Client: Here is the target, the Fe-S cluster assembly protein HesB from Actinomycetes: MLQLTENATTIVRSISEQSQGAGLRLASNAEPDGALSAALVPTAEAEDQVIEQEGARVFLDQGAAAELDDKILDAGMDASGNVQFGISQQG

And here is the starting binder, an antibody Fv: VH: EVQLVQSGAEVKKPGESLKISCKGSGYGFNAYKIGWVRQMPGKGLEWMGDIANILTKTYYSEKFKVQVTISADKSISTAYLQWSSLKASDTAMYYCARVDQITNTGYDYWGQGTLVTVSS VL: DIVMTQTPLSLSVTPGQPASISCRSSQSLVDSNGKTKLHWYLQKPGQSPQLLIYEASNRFEGVPDRFSGSGSGTDFTLKISRVEAEDVGVYYCMQMLQLPYTFGQGTKVEIK

The two are predicted to dock like this:
Amino acid sequence: MLQLTENATTIVRSISEQSQGAGLRLASNAEPDGALSAALVPTAEAEDQVIEQEGARVFLDQGAAAELDDKILDAGMDASGNVQFGISQQG
Amino acid sequence: EVQLVQSGAEVKKPGESLKISCKGSGYGFNAYKIGWVRQMPGKGLEWMGDIANILTKTYYSEKFKVQVTISADKSISTAYLQWSSLKASDTAMYYCARVDQITNTGYDYWGQGTLVTVSS
Amino acid sequence: DIVMTQTPLSLSVTPGQPASISCRSSQSLVDSNGKTKLHWYLQKPGQSPQLLIYEASNRFEGVPDRFSGSGSGTDFTLKISRVEAEDVGVYYCMQMLQLPYTFGQGTKVEIK
Repeated sequence: MLQLTENATTIVRSISEQSQGAGLRLASNAEPDGALSAALVPTAEAEDQVIEQEGARVFLDQGAAAELDDKILDAGMDASGNVQFGISQQG
Repeated sequence: EVQLVQSGAEVKKPGESLKISCKGSGYGFNAYKIGWVRQMPGKGLEWMGDIANILTKTYYSEKFKVQVTISADKSISTAYLQWSSLKASDTAMYYCARVDQITNTGYDYWGQGTLVTVSS
Repeated sequence: DIVMTQTPLSLSVTPGQPASISCRSSQSLVDSNGKTKLHWYLQKPGQSPQLLIYEASNRFEGVPDRFSGSGSGTDFTLKISRVEAEDVGVYYCMQMLQLPYTFGQGTKVEIK
């Protein structure tokens, strides 16, 4: 199961608390490079895996759920105020 | 539909205070930065600063940092630009614009602009 | 600060003919994720700026396919394959890689 760091939880919670059902959606692209996309969405899609951690909601499509099952999501803000995400292995 | 609606034109005298607004609708306001851009008469575009609504942080161009205050009231999806003491050189068009704080793909929607005229 | 230099500053084009605008940055605009933070805007007379191209080459929604962007690193080009009367205005490139965000000087496009 994907886990969130404290920083990621704080950032995602700030949006989830503003609208019931809102969260961060991570999706697998069909692109040859297998890139993940991230977007804030008002609700999960019907077949998404839903992860809720301390008021933060993350939604994963099937590909992202499989790919991220043993991972940790981290997040922070860069010097320009943009959100940056990082993925690492669970120990 | 996504909209940014700015407050109306202002005619002010030097030394007066002013607060202009930019109200967003049709989108999730908290996921976006709101930037302010100045255009002096007949001139190009100048970035003044942003307010990042995730974690509520403000960022300023050094040129404008002590001259204006940028703020937001997320409960009404509104960003503000304010002066404590206007100068004649503040006469300009002021635009607000949004950029997604996660994807960061440029200012995609802009307000209609607020003309500020400062004259004695 | 990243300096953005546009050429030409003014361009007069016969309707139906192509136009090309160059933008050069004083340093690379590629971020740590490999994304190029260079955007193109059009400000039509009396209007707010509007986004045309984001991240050097992606057309924003609703932008006609006669507009295209190219380039990487420090050298960028906006092309209009066939200029129409509605394309008149001032074109700006803008970097959003690092603060302070900066615009080029603008290129005024007119129909002759």

Where do they meet?

Consultant: The site spans a helix carrying Ile11, Ser14, Ile15 and Gln18, a strand around Leu40, and the stretch from Met77 to Phe85. Binder residues are labelled VH or VL, unlabelled ones are the target's, and numbering is sequential along each chain. All structures and substitution effects here are computational predictions, with nothing measured.

Client: Call the best design so far the parent. What about VH isoleucine 54 to histidine with VH asparagine 104 to phenylalanine?

Consultant: VH Ile54 rests on Ile15 and Val83, and VH Asn104 on Asn82. The mutant is far less likely to bind, by the model. No reliable pose emerges, so contacts cannot tell us why.

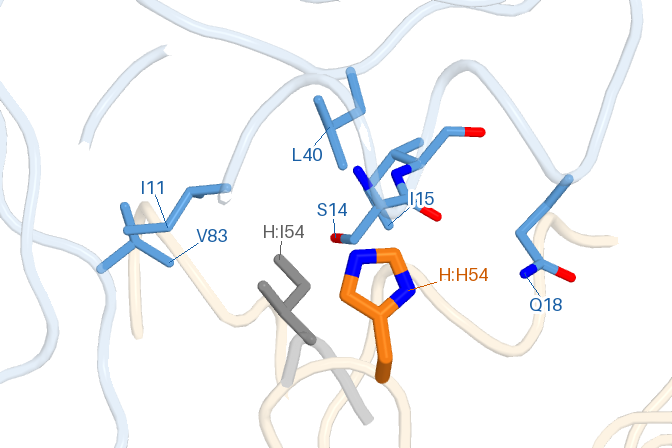
VH isoleucine 54 to histidine, overlaid on the parent's pose near Ile15 and Val83, with the old side chain gray, the new one orange and target residues blue. Throughout, dashed lines are the polar contacts of just the one model drawn; the discussion ignores those that don't recur across predictions.

Client: And VH asparagine 53 to leucine?

Consultant: VH Asn53, in CDR-H2, has no lasting contact with the target. Computed binding goes up, and this becomes the parent. The leucine only grazes Ser14, but VH Ala31 gains a backbone hydrogen bond to Gln18, so the benefit may come from how the loops settle.

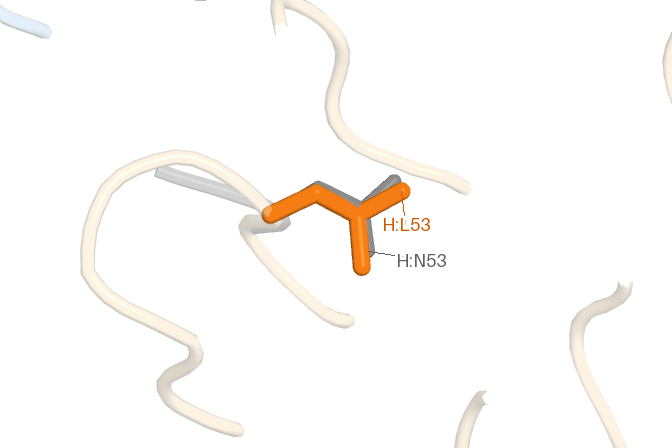
VH asparagine 53 to leucine, with no target residue close enough to draw.

Client: VH glycine 28 to phenylalanine, with VH lysine 57 to glutamate?

Consultant: The glycine just brushes Gln18, and the lysine Met77. The modelled interaction gets stronger, and both substitutions are kept. VH Phe28 lies against Val41, while VH Glu57 still only brushes Met77. Hydrogen bonds rearrange: the VH Ile54 backbone gains one to Ser14, while VH Ala31 to Gln18 and VL Asn33 to Gln84 are lost. The new hydrophobic contact is a plausible cause, though neither substitution is tested alone.

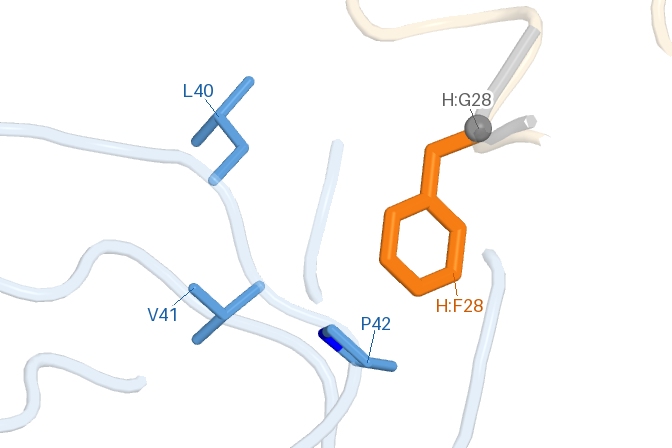
VH glycine 28 to phenylalanine beside Leu40, Val41 and Pro42.

Client: What of VH phenylalanine 28 to glycine with VH isoleucine 102 to phenylalanine?

Consultant: VH Phe28 covers Val41, and VH Ile102, in CDR-H3, sits among Ala38, Ala39, Leu40, Val83 and Phe85. This is a far poorer predicted binder. The glycine makes no stable contact, and the new ring trades the alanines for Ile15 and Leu24. Uncovering Val41, crowding the hydrophobic patch or both could be responsible.

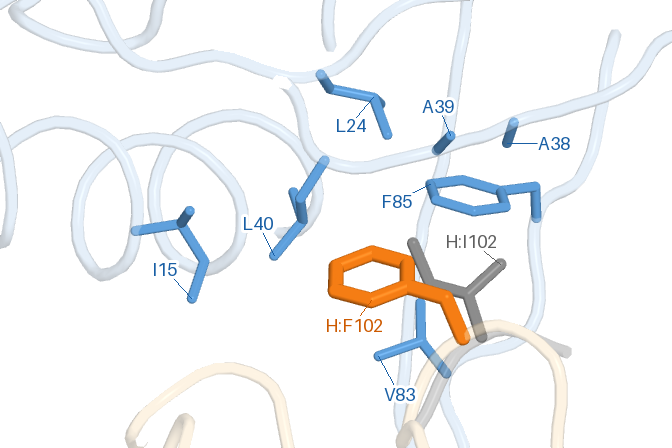
VH isoleucine 102 to phenylalanine among Ile15, Leu24, Leu40, Val83 and Phe85.

Client: Suppose VH phenylalanine 28 to glycine comes with VH aspartate 100 to glutamine.

Consultant: The ring is on Val41, while the aspartate has no regular target partner. Computed binding drops sharply. VH Gln100 reaches Leu40, but the Val41 contact goes, along with hydrogen bonds to Gln18 and Ser14. Both mutants that remove the ring suffer, which suggests it matters without isolating it.

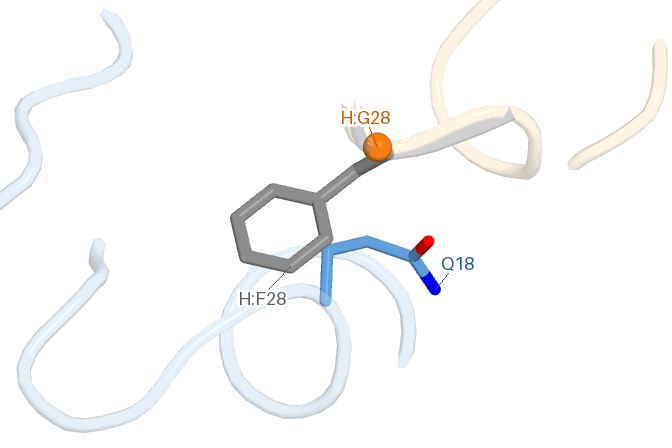
VH phenylalanine 28 to glycine near Gln18, with the parent overlaid on the mutant's pose.

Client: VH isoleucine 54 to tyrosine, plus VH isoleucine 102 to leucine?

Consultant: VH Ile54 now touches Ile11, Ile15 and Leu40, and VH Ile102 occupies its hydrophobic patch. The modelled interaction gets much weaker. The tyrosine meets Ile11, Ile15 and Val83, but the leucine retains only Ala38 and Phe85. Shape probably matters here as well as hydrophobicity.

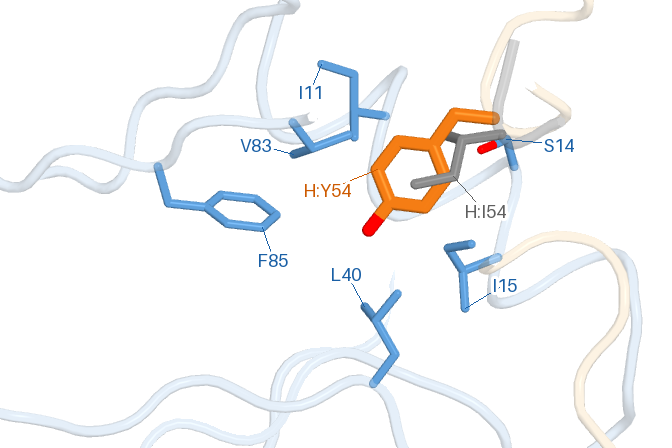
VH isoleucine 54 to tyrosine near Ile11, Ile15 and Val83.

Client: How about VH alanine 31 to valine and VH alanine 52 to asparagine?

Consultant: VH Ala31 sits against Leu40, and VH Ala52 skims Gly81. By the model, binding becomes far less likely. The valine keeps Leu40, and the asparagine touches Met77 and hydrogen-bonds to the Gly81 backbone. However, VH Phe28 leaves Val41 for Gln18, and bonds to Gln18 and Ser14 disappear. The extra bulk may displace the loops.

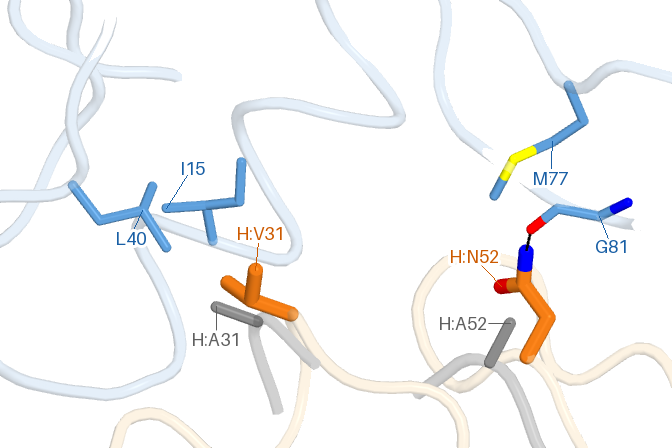
VH alanine 31 to valine and VH alanine 52 to asparagine, with Ile15, Leu40, Met77 and Gly81.

Client: VH asparagine 30 to threonine?

Consultant: VH Asn30 lies against Gln18 and hydrogen-bonds to it. Computed binding is about the same, so the parent stays. Threonine keeps the contact without the bond, suggesting that this bond adds little.

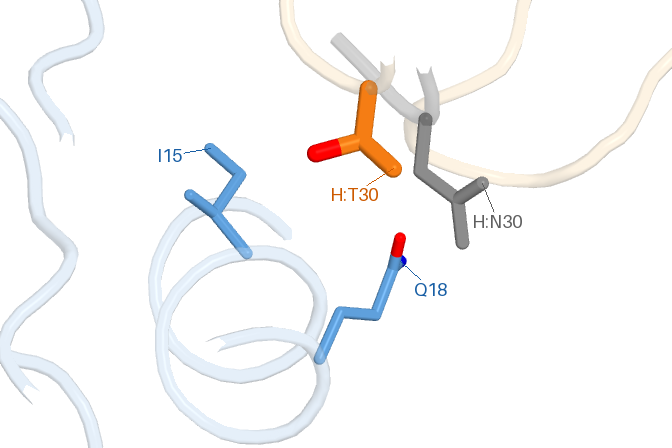
VH asparagine 30 to threonine beside Ile15 and Gln18.

Client: And VH phenylalanine 28 to tryptophan?

Consultant: The phenylalanine's partner is Val41. Tryptophan makes a poorer predicted binder. It spreads across Ser19, Ala22, Val41 and Pro42, while VH Asn30 loses its bond to Gln18. Since that bond seems dispensable, an awkward fit of the larger ring is the likelier reason, despite its wider reach.

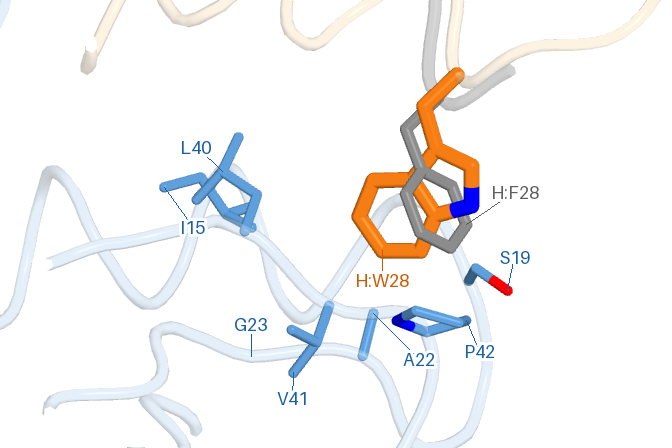
VH phenylalanine 28 to tryptophan near Ser19, Ala22, Val41 and Pro42.

Client: VH tyrosine 32 to histidine, with VH threonine 105 to leucine?

Consultant: Neither original residue touches the target consistently. The mutant is more likely to bind, by the model, and becomes the parent. The replacements make no consistent contact either, so contacts leave this gain unexplained.

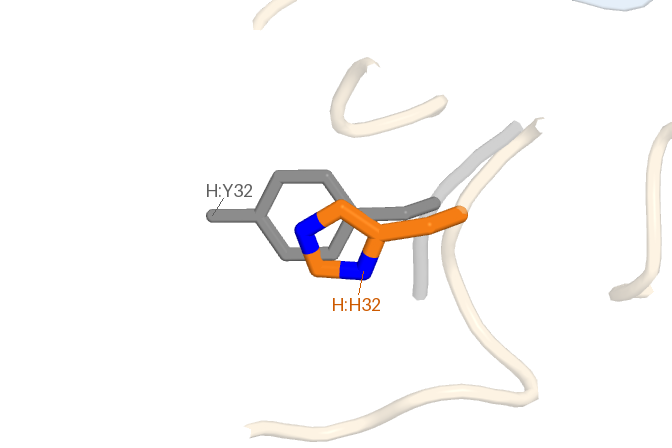
VH tyrosine 32 to histidine, with no target residue near enough to show.

Client: What about VH isoleucine 54 to phenylalanine and VH leucine 55 to glycine?

Consultant: VH Ile54 rests on Ile15, its backbone bonded to Ser14, and VH Leu55 leans on Met77. Computed binding falls steeply. The ring touches Ile11, Ser14 and Val83 in place of Ile15, and the glycine leaves Met77. Altered packing or a floppier loop could explain it.

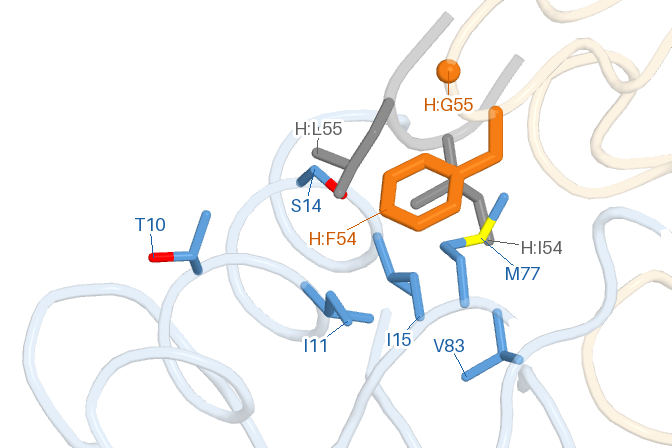
VH isoleucine 54 to phenylalanine and VH leucine 55 to glycine, near Ile11, Ser14, Ile15, Met77 and Val83.

Client: VH isoleucine 54 to aspartate, alone?

Consultant: Again the isoleucine starts with its Ile15 contact and backbone bond to Ser14. The modelled interaction gets far weaker. Aspartate preserves the bond but loses Ile15. That points to the side chain: a charge is probably costly to bury against this hydrophobic surface.

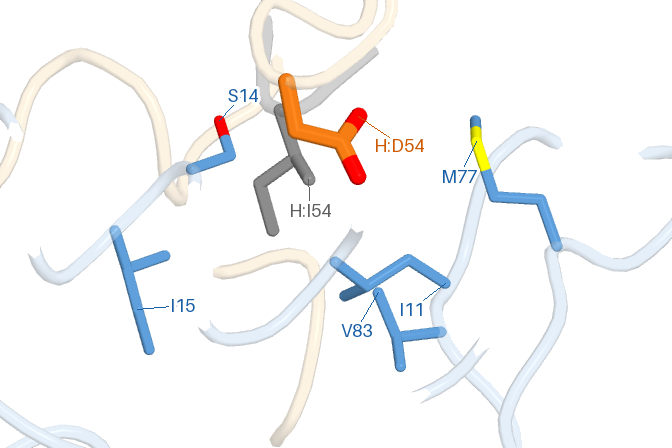
VH isoleucine 54 to aspartate beside Ile11, Ser14 and Ile15.

Client: VH leucine 55 to methionine, together with VL tyrosine 101 to leucine?

Consultant: VH Leu55 contacts Met77, while VL Tyr101 grazes Ser80 and Asn82. Predicted binding hardly moves, and the parent stands. Methionine keeps Met77 and adds Thr10 and Ile11, but VL Leu101 loses touch and the VH Ile54 bond to Ser14 goes. Gains and losses may cancel.

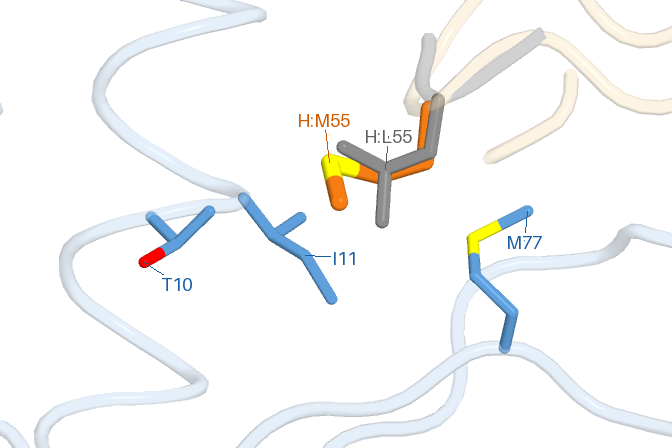
VH leucine 55 to methionine with Thr10, Ile11 and Met77.

Client: And VH tyrosine 59 to aspartate with VH asparagine 104 to serine?

Consultant: The tyrosine lies over Ser80 and Gly81, and the asparagine against Asn82. The result is a much poorer predicted binder. Serine stays on Asn82 and adds a hydrogen bond, whereas aspartate scarcely reaches Ala79 and Ser80. Losing the ring's broad cover is the likelier cause, though the effects are not separated.

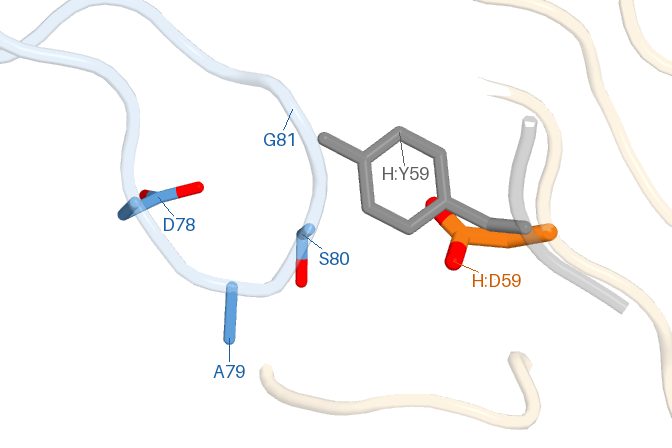
VH tyrosine 59 to aspartate near Asp78, Ala79, Ser80 and Gly81.

Client: VH phenylalanine 28 to valine, with VH tyrosine 59 to asparagine?

Consultant: In this parent, VH Phe28 touches Gln18, Ala22, Leu40, Val41 and Pro42, and VH Tyr59 covers Ser80 and Gly81. Computed binding goes down. Both replacements make only glancing contacts, and the Ser14 bond is lost. They are probably too short to stand in for the rings.

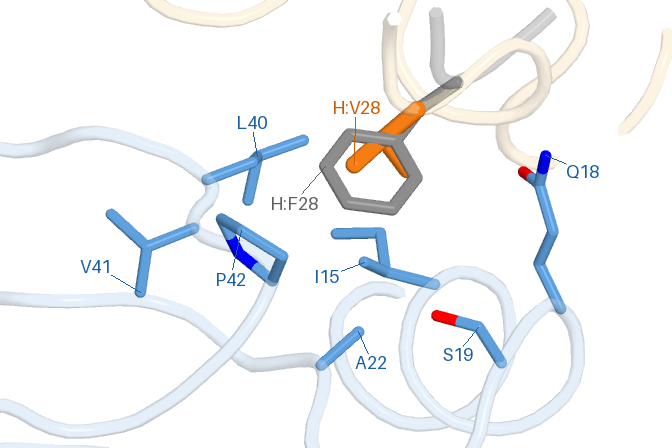
VH phenylalanine 28 to valine among Gln18, Ala22, Leu40, Val41 and Pro42.

Client: What of VH asparagine 30 to tryptophan and VL tyrosine 101 to phenylalanine?

Consultant: VH Asn30 touches Gln18, now bonding through its own backbone, and VL Tyr101 skims Ser80 and Asn82. The modelled interaction is about as strong, and neither substitution is kept. Tryptophan meets Gln18 and Ser19 and bonds to the Ile15 backbone, while VL Phe101 settles on Ser80. VH Phe28 loses Ala22, perhaps offsetting these additions.

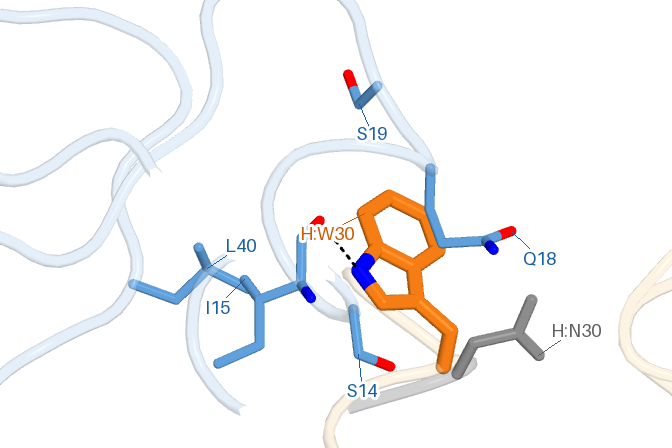
VH asparagine 30 to tryptophan near Ile15, Gln18 and Ser19.

Client: VH asparagine 30 to proline, with VH alanine 31 to serine?

Consultant: The asparagine is on Gln18, and the alanine lightly touches Gln18 and Leu40. The mutant is about equally likely to bind, by the model, so the parent remains. Proline keeps the Gln18 contact, serine rests on Leu40, and the VH Leu53 backbone now bonds to Gln18. These compact residues seem easy to accommodate.

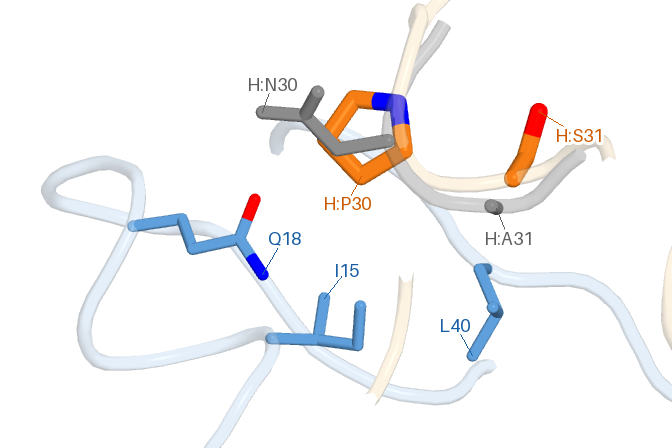
VH asparagine 30 to proline and VH alanine 31 to serine near Ile15, Gln18 and Leu40, with the parent overlaid on the mutant's pose.

Client: And VH alanine 31 to valine with VL tyrosine 101 to histidine?

Consultant: Both originals make light contacts, the alanine with Gln18 and Leu40, the tyrosine with Ser80 and Asn82. The modelled interaction gets weaker. Histidine only brushes Ser80. Valine presses on Ile15, Gln18 and Leu40, while VH Ile54 loses Ile15 and its Ser14 bond, so the valine may be crowding it out.

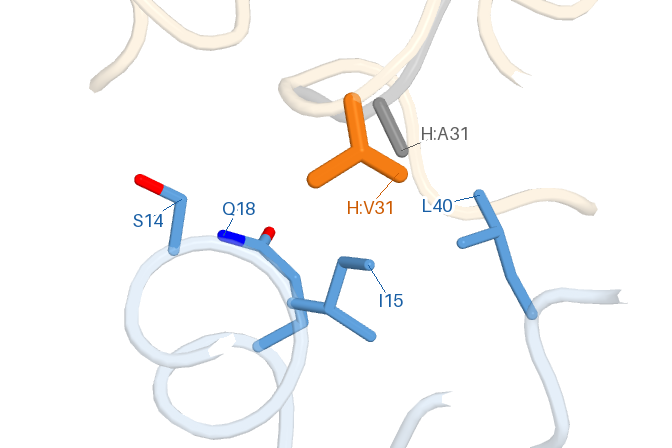
VH alanine 31 to valine among Ser14, Ile15, Gln18 and Leu40.

Client: Which design comes out best overall?

Consultant: The current parent, a far better predicted binder than the start, with a confidently modelled interface. Its substitutions are all in VH: glycine 28 to phenylalanine, tyrosine 32 to histidine, asparagine 53 to leucine, lysine 57 to glutamate and threonine 105 to leucine.

Its sequence is: VH: EVQLVQSGAEVKKPGESLKISCKGSGYFFNAHKIGWVRQMPGKGLEWMGDIALILTETYYSEKFKVQVTISADKSISTAYLQWSSLKASDTAMYYCARVDQITNLGYDYWGQGTLVTVSS VL: DIVMTQTPLSLSVTPGQPASISCRSSQSLVDSNGKTKLHWYLQKPGQSPQLLIYEASNRFEGVPDRFSGSGSGTDFTLKISRVEAEDVGVYYCMQMLQLPYTFGQGTKVEIK

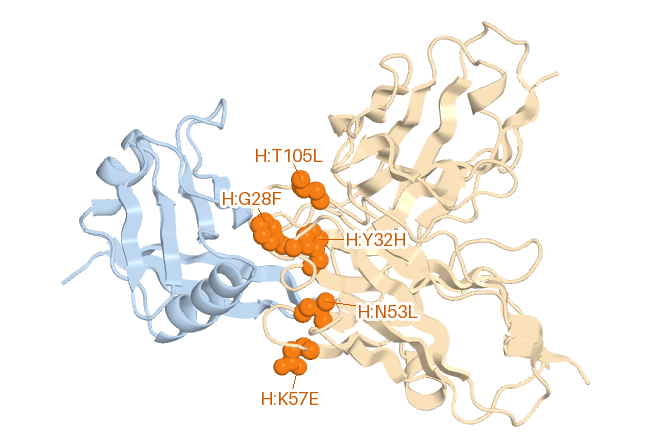
The whole final complex, with the target pale blue, the binder pale orange and side chains that differ from the start as orange spheres.

Client: So what does this target want from a binder?

Consultant: The predictions favor a closely fitted hydrophobic centre, with VH Ile54 on Ile15 and VH Ile102 among Ile15, Leu24, Ala38, Leu40 and Val83. Around it, they favor aromatic rings, VH Phe28 by Val41 and VH Tyr59 over Ser80 and Gly81, plus leucine or methionine at VH 55 against Met77. VH Lys33 and VH Gln101 supply hydrogen bonds along Ser80 to Val83, and VL Leu99 touches Ser80, though none of these is varied. VH 30 tolerates very different residues, while VH 31 seems best kept small.

The predictions argue against aspartate at VH 54 and tryptophan at VH 28. Less certainly, because the substitutions come in pairs, they disfavor rings at VH 54, leucine or phenylalanine at VH 102, valine at VH 31, and small residues at VH 28, 55 or 59. Extra contacts alone are a poor guide, especially when they displace existing ones.